A minibinder against a Lactobacillus Nudix hydrolase

The target was a nucleoside diphosphate (Nudix) hydrolase from Lactobacillus.

Target sequence: MEILDLYDINRQKLPDQTMIRDQYQPKDTYRIACGVVIFNSQGQMLIQKRHQDKILFPGMWDISAAGSVISGESSQMAIERELKEELGLSVDFSNTRPKLTTHFPAGFCDFYTLELDVDLDELTLQKEEVTAVKWASLAEINQMIFAQEFIPYFSDFINLIAVMAKKHDLYYSED

Starting binder sequence: DFLDLFDLDEDDGNLYENAKEAVEDQKEYLDEVLADDDFSDEEKEEARSEYWDLQIKLHMYFI

Predicted structure:
């Protein structure tokens, strides 16, 4: 049973307000989620396959790791925990800001990027959550979305996060 | 309203279990439609879309 802190529309923590994950969330409150996308040096994304027992999108492909920010965590702490739990990766995000934050009706989602050439055979998968991993090109991911084999992110989101993984601003440059 | 769509209210402590049941019921319906040759291809595709759309709507609450 995970306890989540609640925030207002301006992402200010509401004092003494929490919720139990997957239970009723009060109106005009917001929780925080996080995600990370890992790219290798060839520009491929590490993707994970959801377990068949997941209630939503069972057996479908998803980004590298994701989860809820539990009470008392920053989103940096949460993504460190999720990477270790789901993939067995220990990575320090304590001095890293998310590349972008999106909004959904119930909250905020902080997306991080990581460039890492990891040997997939050395990962330790959380078998209750993740059944497979692989490297996939953006073209392969967008084809999987079209075929309803991947969580149906907008293609523009997939492409944007890939660009932002290599950039610290929003502008084209000579390099 | 999401809560109205699933016959839920703010005091329902079983929101996840009710959403799980709704998804399971929709999947069972889809499987019945796909297995029954009396449904047209168009009706089968509609049932697939309903199941898919339900999952998208619920994803907003159960990341």
């Amino acid at each position: 049973m995970e306890i989540l802190d609640l925030y207002d529309i301006n992402r200010q923590k509401l004092p003494d307000q929490t919720m139990i994950r997957d239970q009723y969330q009060p109106k005009d409150t917001y929780r925080i989620a996080c995600g990370v996308v890992i790219f290798n040096s060839q520009g491929q994304m590490l993707i994970q396959k959801r377990h068949q027992d997941k209630i939503l999108f069972p057996g479908m492909w998803d980004i590298s790791a994701a989860g809820s920010v539990i009470s008392g965590e920053s989103s940096q702490m949460a993504i460190e925990r999720e990477l270790k739990e789901e993939l067995g990766l220990s990575v320090d995000f304590s001095n890293t800001r998310p590349k972008l934050t999106t909004h959904f009706p119930a909250g905020f989602c902080d997306f991080y990027t990581l460039e890492l050439d990891v040997d997939l055979d050395e990962l330790t998968l959380q078998k209750e959550e993740v059944t497979a991993v692989k490297w996939a090109s953006l073209a392969e991911i967008n084809q999987m979305i079209f075929a309803q084999e991947f969580i149906p992110y907008f293609s523009d989101f997939i492409n944007l996060i890939a660009v932002m993984a290599k950039k610290h601003d929003l502008y084209y440059s000579e390099d | 309203d999401f809560l109205d769509l699933f016959d839920l209210d703010e005091d329902d402590g079983n929101l996840y279990e009710n959403a799980k049941e709704a998804v399971e019921d929709q999947k069972e319906y889809l499987d019945e439609v796909l297995a029954d040759d009396d449904f047209s291809d168009e009706e089968k595709e509609e049932a697939r879309s309903e199941y898919w759309d339900l999952q998208i709507k619920l994803h907003m609450y159960f990341i």

All structures and effects described here came from prediction rather than measurement, and real binding may differ.

The first candidate combined E10I, Q55M, I56L and F62I, and predicted affinity decreased. The model could no longer place the binder with confidence. In the starting design, Gln55 had hydrogen bonded to the backbone of target Phe57, and Glu10 to target Tyr24, while Ile56 and Phe62 made packing contacts. Methionine and isoleucine side chains cannot supply such bonds, though no single mutation could be blamed. The starting binder remained the working design.

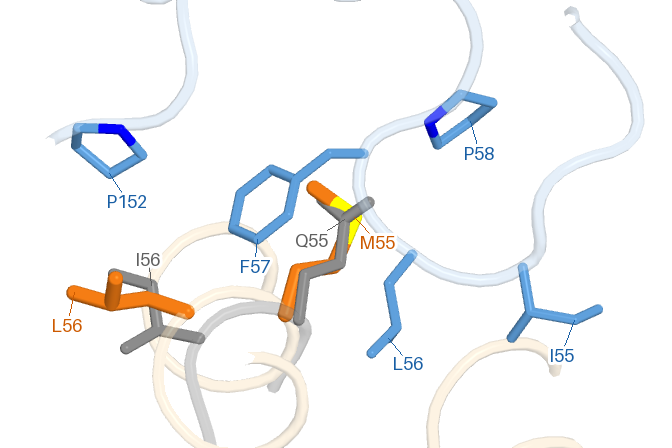
Q55M and I56L near target Leu56, Phe57 and Pro152, with old side chains in gray, new ones in orange and target residues in blue. Each close-up shows one of several predicted models, with close polar atoms joined by dashes; the discussion ignores those that don't recur across predictions.

M60E with Y61D was expected to hurt, and also left the binding mode uncertain. Binder Met60 had rested on target Pro105, and Tyr61 on target Ala106, with its backbone bonded to target Arg31. Two carboxylates probably suited this largely nonpolar patch poorly, even with an arginine nearby. Neither was kept.

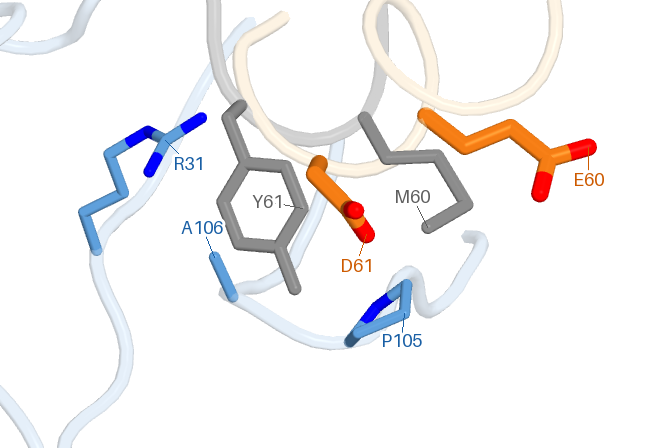
Y61D and M60E with target Arg31, Pro105 and Ala106.

R48N left predicted affinity about the same. Arg48, in the binder's third helix, had no steady partner, whereas the asparagine hydrogen bonded to target Gln148, as two amides readily can. Meanwhile binder Gln55 stopped packing against target Leu56, which may have offset the bond. The working design stayed as it was.

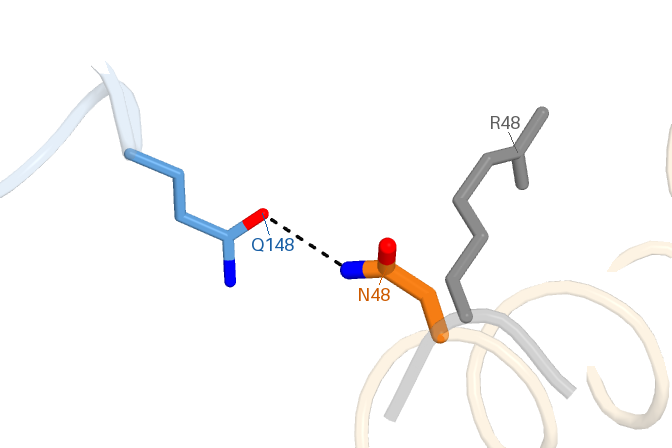
R48N beside target Gln148.

F62H, in the binder's C-terminal tail, was expected neither to help nor to hurt. The phenylalanine had lain against target Asp22; the histidine instead met target Phe104 and bonded through its backbone to Arg31. Binder Ile63 lost its own contact with Phe104, and Tyr61 moved from target Ala106 to Pro105. The tail seemed merely to trade partners, and the mutation was set aside.

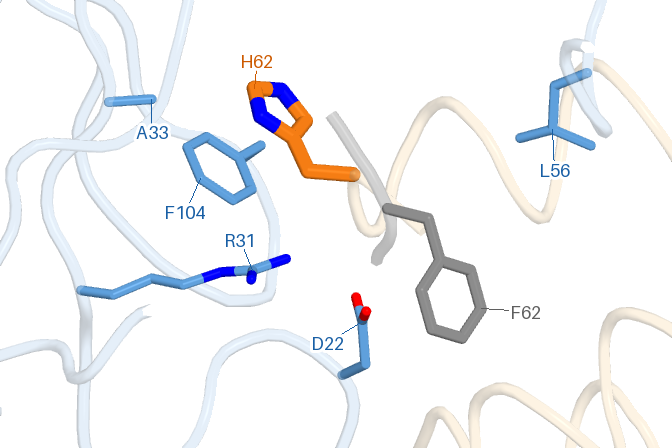
F62H among target Asp22, Arg31, Leu56 and Phe104.

With E10V, predicted affinity again hardly moved. Glu10, in the loop after the binder's first helix, had both packed against and hydrogen bonded to target Tyr24. Valine did neither, and binder Leu3 also let go of that ring. Those contacts apparently contributed little, but removing them brought no benefit, so the glutamate stayed.

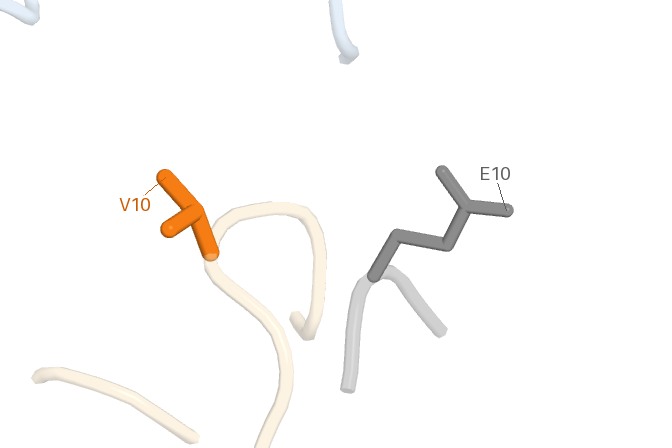
E10V, with the old binder laid onto the new pose and no target residue close enough to draw.

H59L increased predicted affinity. Both histidine and leucine at this third-helix position packed against target Phe57, and the only change elsewhere was that binder Tyr16 lost touch with target Ile55. The likely gain was therefore in the kind of contact: leucine can sit against an aromatic ring without burying polar nitrogens, and it favors a helix. Leu59 entered the working design.

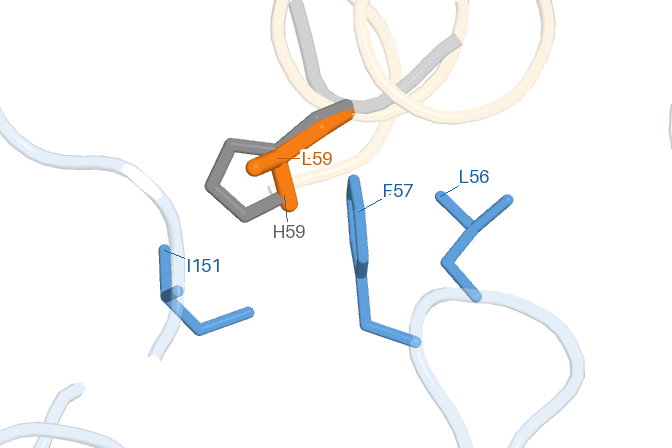
H59L with target Leu56, Phe57 and Ile151.

The next candidate carried L15M, V23M and F62L, which together were expected to hurt. In the binder's second helix, Met15 made a backbone bond to target Asp22 and packed on Gln23 and Tyr24, where leucine had only grazed Tyr24. Met23 reached target Leu56 as well as Ile55, and Leu62 also settled on Leu56, while binder Gln55 lost it. These mostly added contacts did not explain the decline, and the set was dropped.

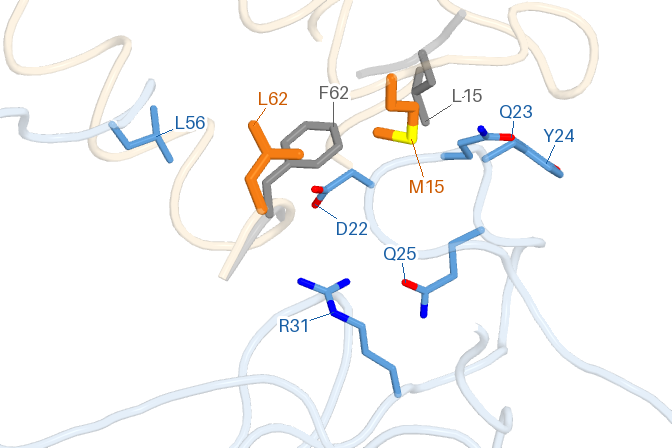
F62L and L15M with target Asp22, Gln23, Tyr24 and Leu56.

Predicted affinity fell with Y51A, I56M and F62T, and no reliable pose emerged. Binder Tyr51 and Phe62 had only brushed the target, but Ile56 had been seated against target Phe57 and Pro152. A flexible methionine may have filled that spot less well than a compact, branched isoleucine, although removing two aromatic rings could also have mattered. None was retained.

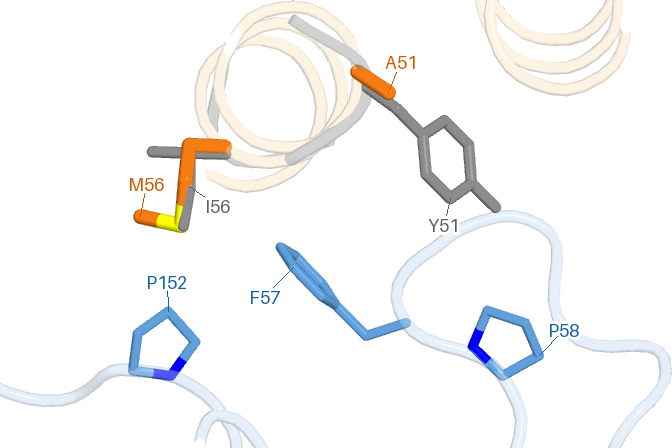
I56M and Y51A near target Phe57, Pro58 and Pro152.

Y16R, K20W, Y51F and F62Y were expected to hurt severely, and were discarded. Binder Tyr16 had packed on target Asp22 and Lys20 on target Ile55, while the other two positions made only glancing contact. A bulky tryptophan in place of a pliable lysine might have disturbed the seating of the second helix, but without a dependable pose the cause remained open.

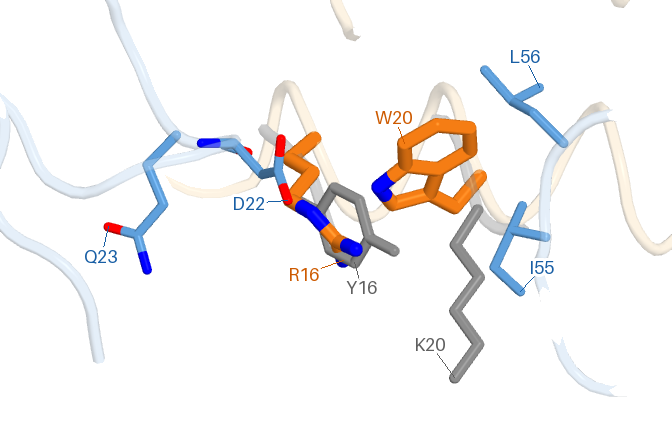
Y16R and K20W near target Asp22, Gln23, Ile55 and Leu56.

Pairing L5V with L15F raised predicted affinity, and both joined the working design. Neither new residue touched the target steadily, and position 15 even lost its faint contact with target Tyr24. The one gain was distant, a backbone hydrogen bond from binder Ile63 to target Arg31. The contacts offered little explanation; altered packing within the binder was one possibility.

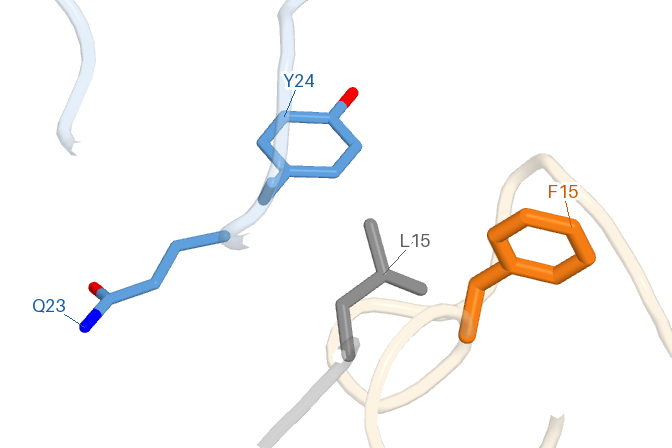
L15F near target Gln23 and Tyr24.

D11F, E24R, Y51F and F62A together lowered predicted affinity. The first three sat at the fringe and made little or no contact before or after. Binder Phe62, however, had by now been packing on target Leu56. Ala62 instead took over the contacts with target Arg31 and Phe104 from Ile63, which moved to Leu56. The reshuffled tail may have covered these residues less well, and the candidate was rejected.

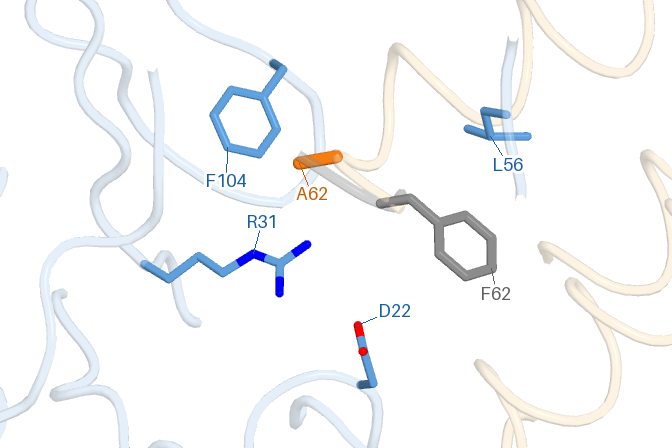
F62A with target Asp22, Arg31, Leu56 and Phe104.

I56L and L58F, both in the third helix, were expected to hurt. Binder Leu56 touched target Phe57 in addition to Pro152, and Phe58 lay on target Leu56 just as leucine had. Binder Leu59 gained contact with that target leucine while Phe62 lost it. All the swapped residues were hydrophobic, which suggested that shape mattered here too. The working design kept Ile56 and Leu58.

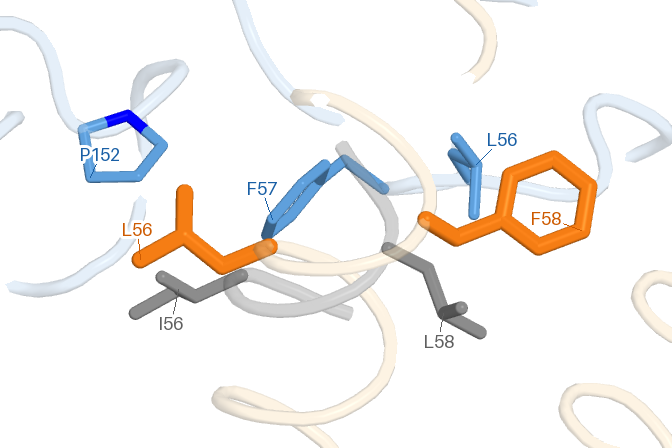
I56L and L58F against target Leu56, Phe57 and Pro152.

Predicted affinity also decreased with D12E, Y16R and L58A, which were not adopted. Arg16 formed a salt bridge with target Asp22 but lacked the tyrosine's packing on Gln23. Ala58 still reached target Leu56, with much less side chain to bury, and Glu12 lost a marginal contact with target Tyr24, on which binder Phe15 now packed. The salt bridge perhaps could not repay the smaller hydrophobic surface at 58.

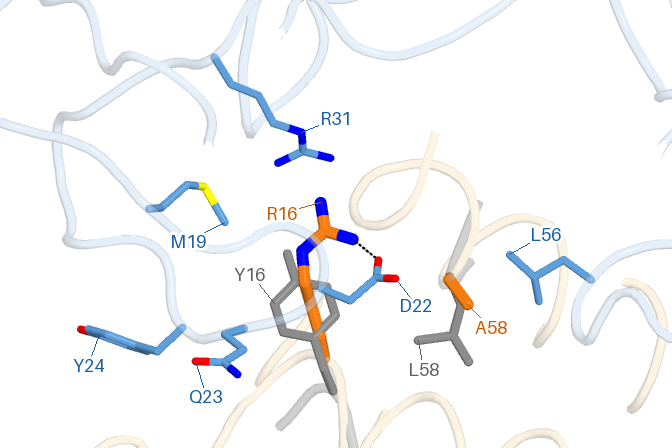
Y16R and L58A with target Asp22, Gln23, Tyr24 and Leu56.

M60P was expected to help and was carried forward. Near the end of the binder's third helix, proline packed on target Pro105 as methionine had, and nothing else changed at the interface. Proline often disrupts helices, but this close to the end it may have stiffened the turn into the tail while preserving a nonpolar contact.

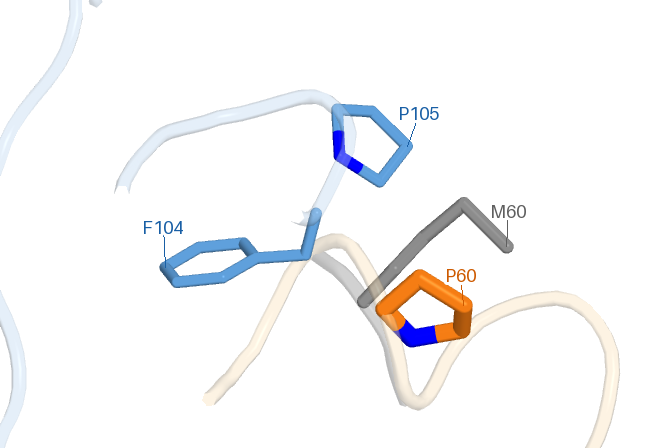
M60P beside target Phe104 and Pro105.

D11P, Y16K and W52M produced no clear change in predicted affinity. The binder shifted, exchanging a salt bridge between Asp11 and target Lys27 for one between Lys16 and target Asp22, and Pro11 packed on target Tyr24. Met52 retained target Phe57 and Pro152 but not the tryptophan's reach to target Met60 and Gln148. Binder Ile56 and Leu59 gained hydrophobic contacts while Pro60 and Ile63 lost their partners. Gains and losses seemed to cancel, and the working design was unchanged.

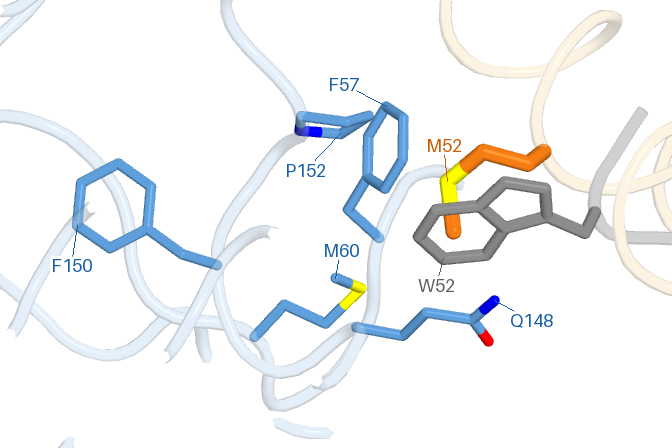
W52M among target Phe57, Met60, Gln148 and Pro152.

N14T was likewise expected to be neutral. Neither residue at this binder loop position engaged the target steadily, so a swap between small polar side chains had little to act on. Binder Ile56 picked up contact with target Pro152, to no evident benefit, and Asn14 stayed.

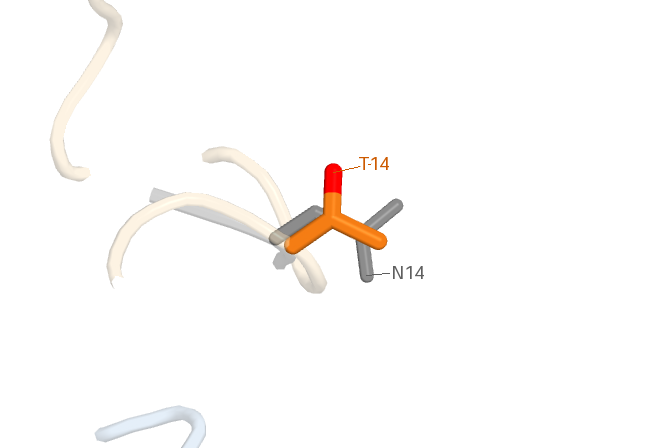
N14T, with no target residue near enough to be drawn.

With L8G, Y16K, F62L and I63L, predicted affinity increased. The pose shifted, and the backbones of binder Phe15 and Lys16 both bonded to target Asp22, with Phe15 also packing on Gln23 and Tyr24. Gly8 only skimmed Tyr24. Leu62 maintained the contact with target Leu56, while Leu63 left target Arg31 and Phe104 to lie on Gly67 and bond through its backbone to Arg21. The new seating apparently outweighed Lys16's closeness to the similarly charged target Arg21 and lost contacts at binder Pro60 and Tyr61. All four were kept, with no way to divide the credit.

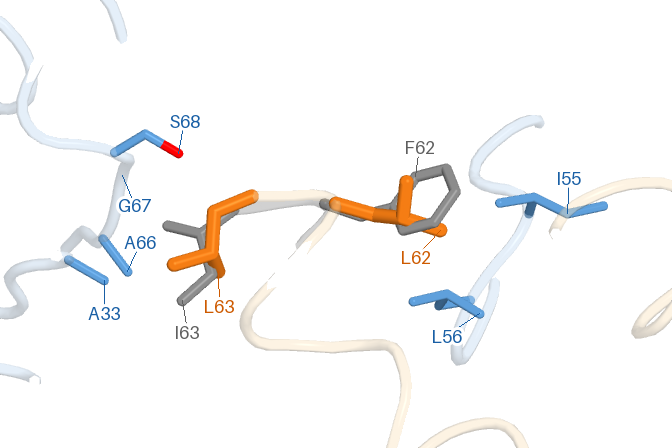
I63L and F62L near target Leu56, Gly67 and Ser68, with the old binder laid onto the new pose.

Q26A, E28A and R48N were expected to help, and were adopted. Positions 26 and 28 of the binder had no steady target contact before or after, and Asn48 only brushed target Gln148. Elsewhere, binder Val5 gained a backbone bond to target Tyr24, and Tyr61 stopped packing on target Arg31. R48N alone had been neutral in an earlier background, so the alanines may have contributed by stabilizing the second helix, though they were never tested separately.

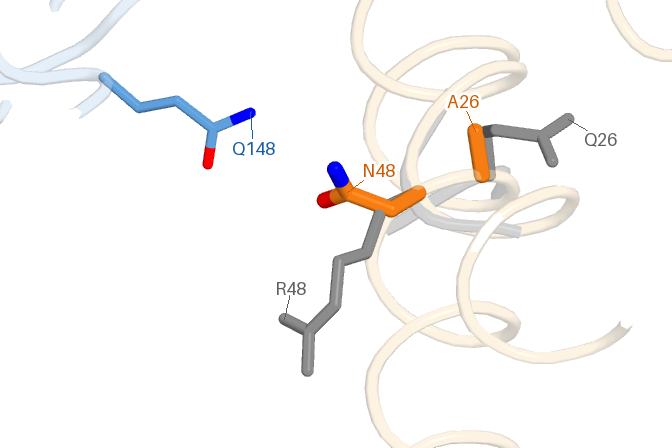
R48N and Q26A, with target Gln148.

That candidate was the best overall, with a confidently modelled interface and a predicted affinity far above that of the starting binder.

Final binder sequence: DFLDVFDGDEDDGNFKENAKEAVEDAKAYLDEVLADDDFSDEEKEEANSEYWDLQIKLLPYLL

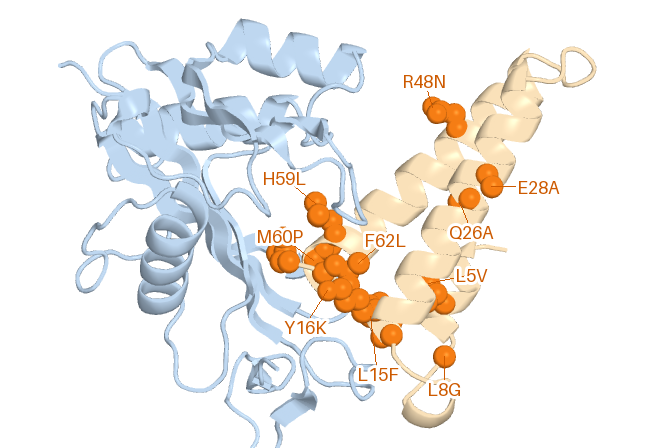
The whole final complex, with the target in pale blue, the binder in pale orange and side chains that differ from the start as orange spheres.

Overall, the predictions favored hydrophobic cover of target Ile55, Leu56, Phe57, Ile151 and Pro152. The binder's third helix supplied most of it through Trp52, Ile56, Leu58 and Leu59, with Gln55 adding an amide bonded to the backbone of target Phe57. Binder Lys20 and Val23 covered target Ile55. The clearest single preferences were leucine over histidine at 59 and proline over methionine at 60.

On either side, the favored design relied on packing and backbone hydrogen bonds. Binder Phe15 and Lys16 lay along target Asp22 to Tyr24, while Pro60 and Tyr61 met target Phe104. The tail leucines at 62 and 63 rested on target Leu56 and Gly67, respectively, with the backbone of Leu63 bonded to target Arg21 and Ser68.

The predictions argued against a pair of acidic residues at binder positions 60 and 61. Every candidate that replaced Ile56 or Leu58 also fared worse, although those mutations never came alone. Neither a salt bridge to target Asp22 nor a hydrogen bond to target Gln148 was enough to ensure higher predicted affinity, so the model favored securing a well-fitted nonpolar core first.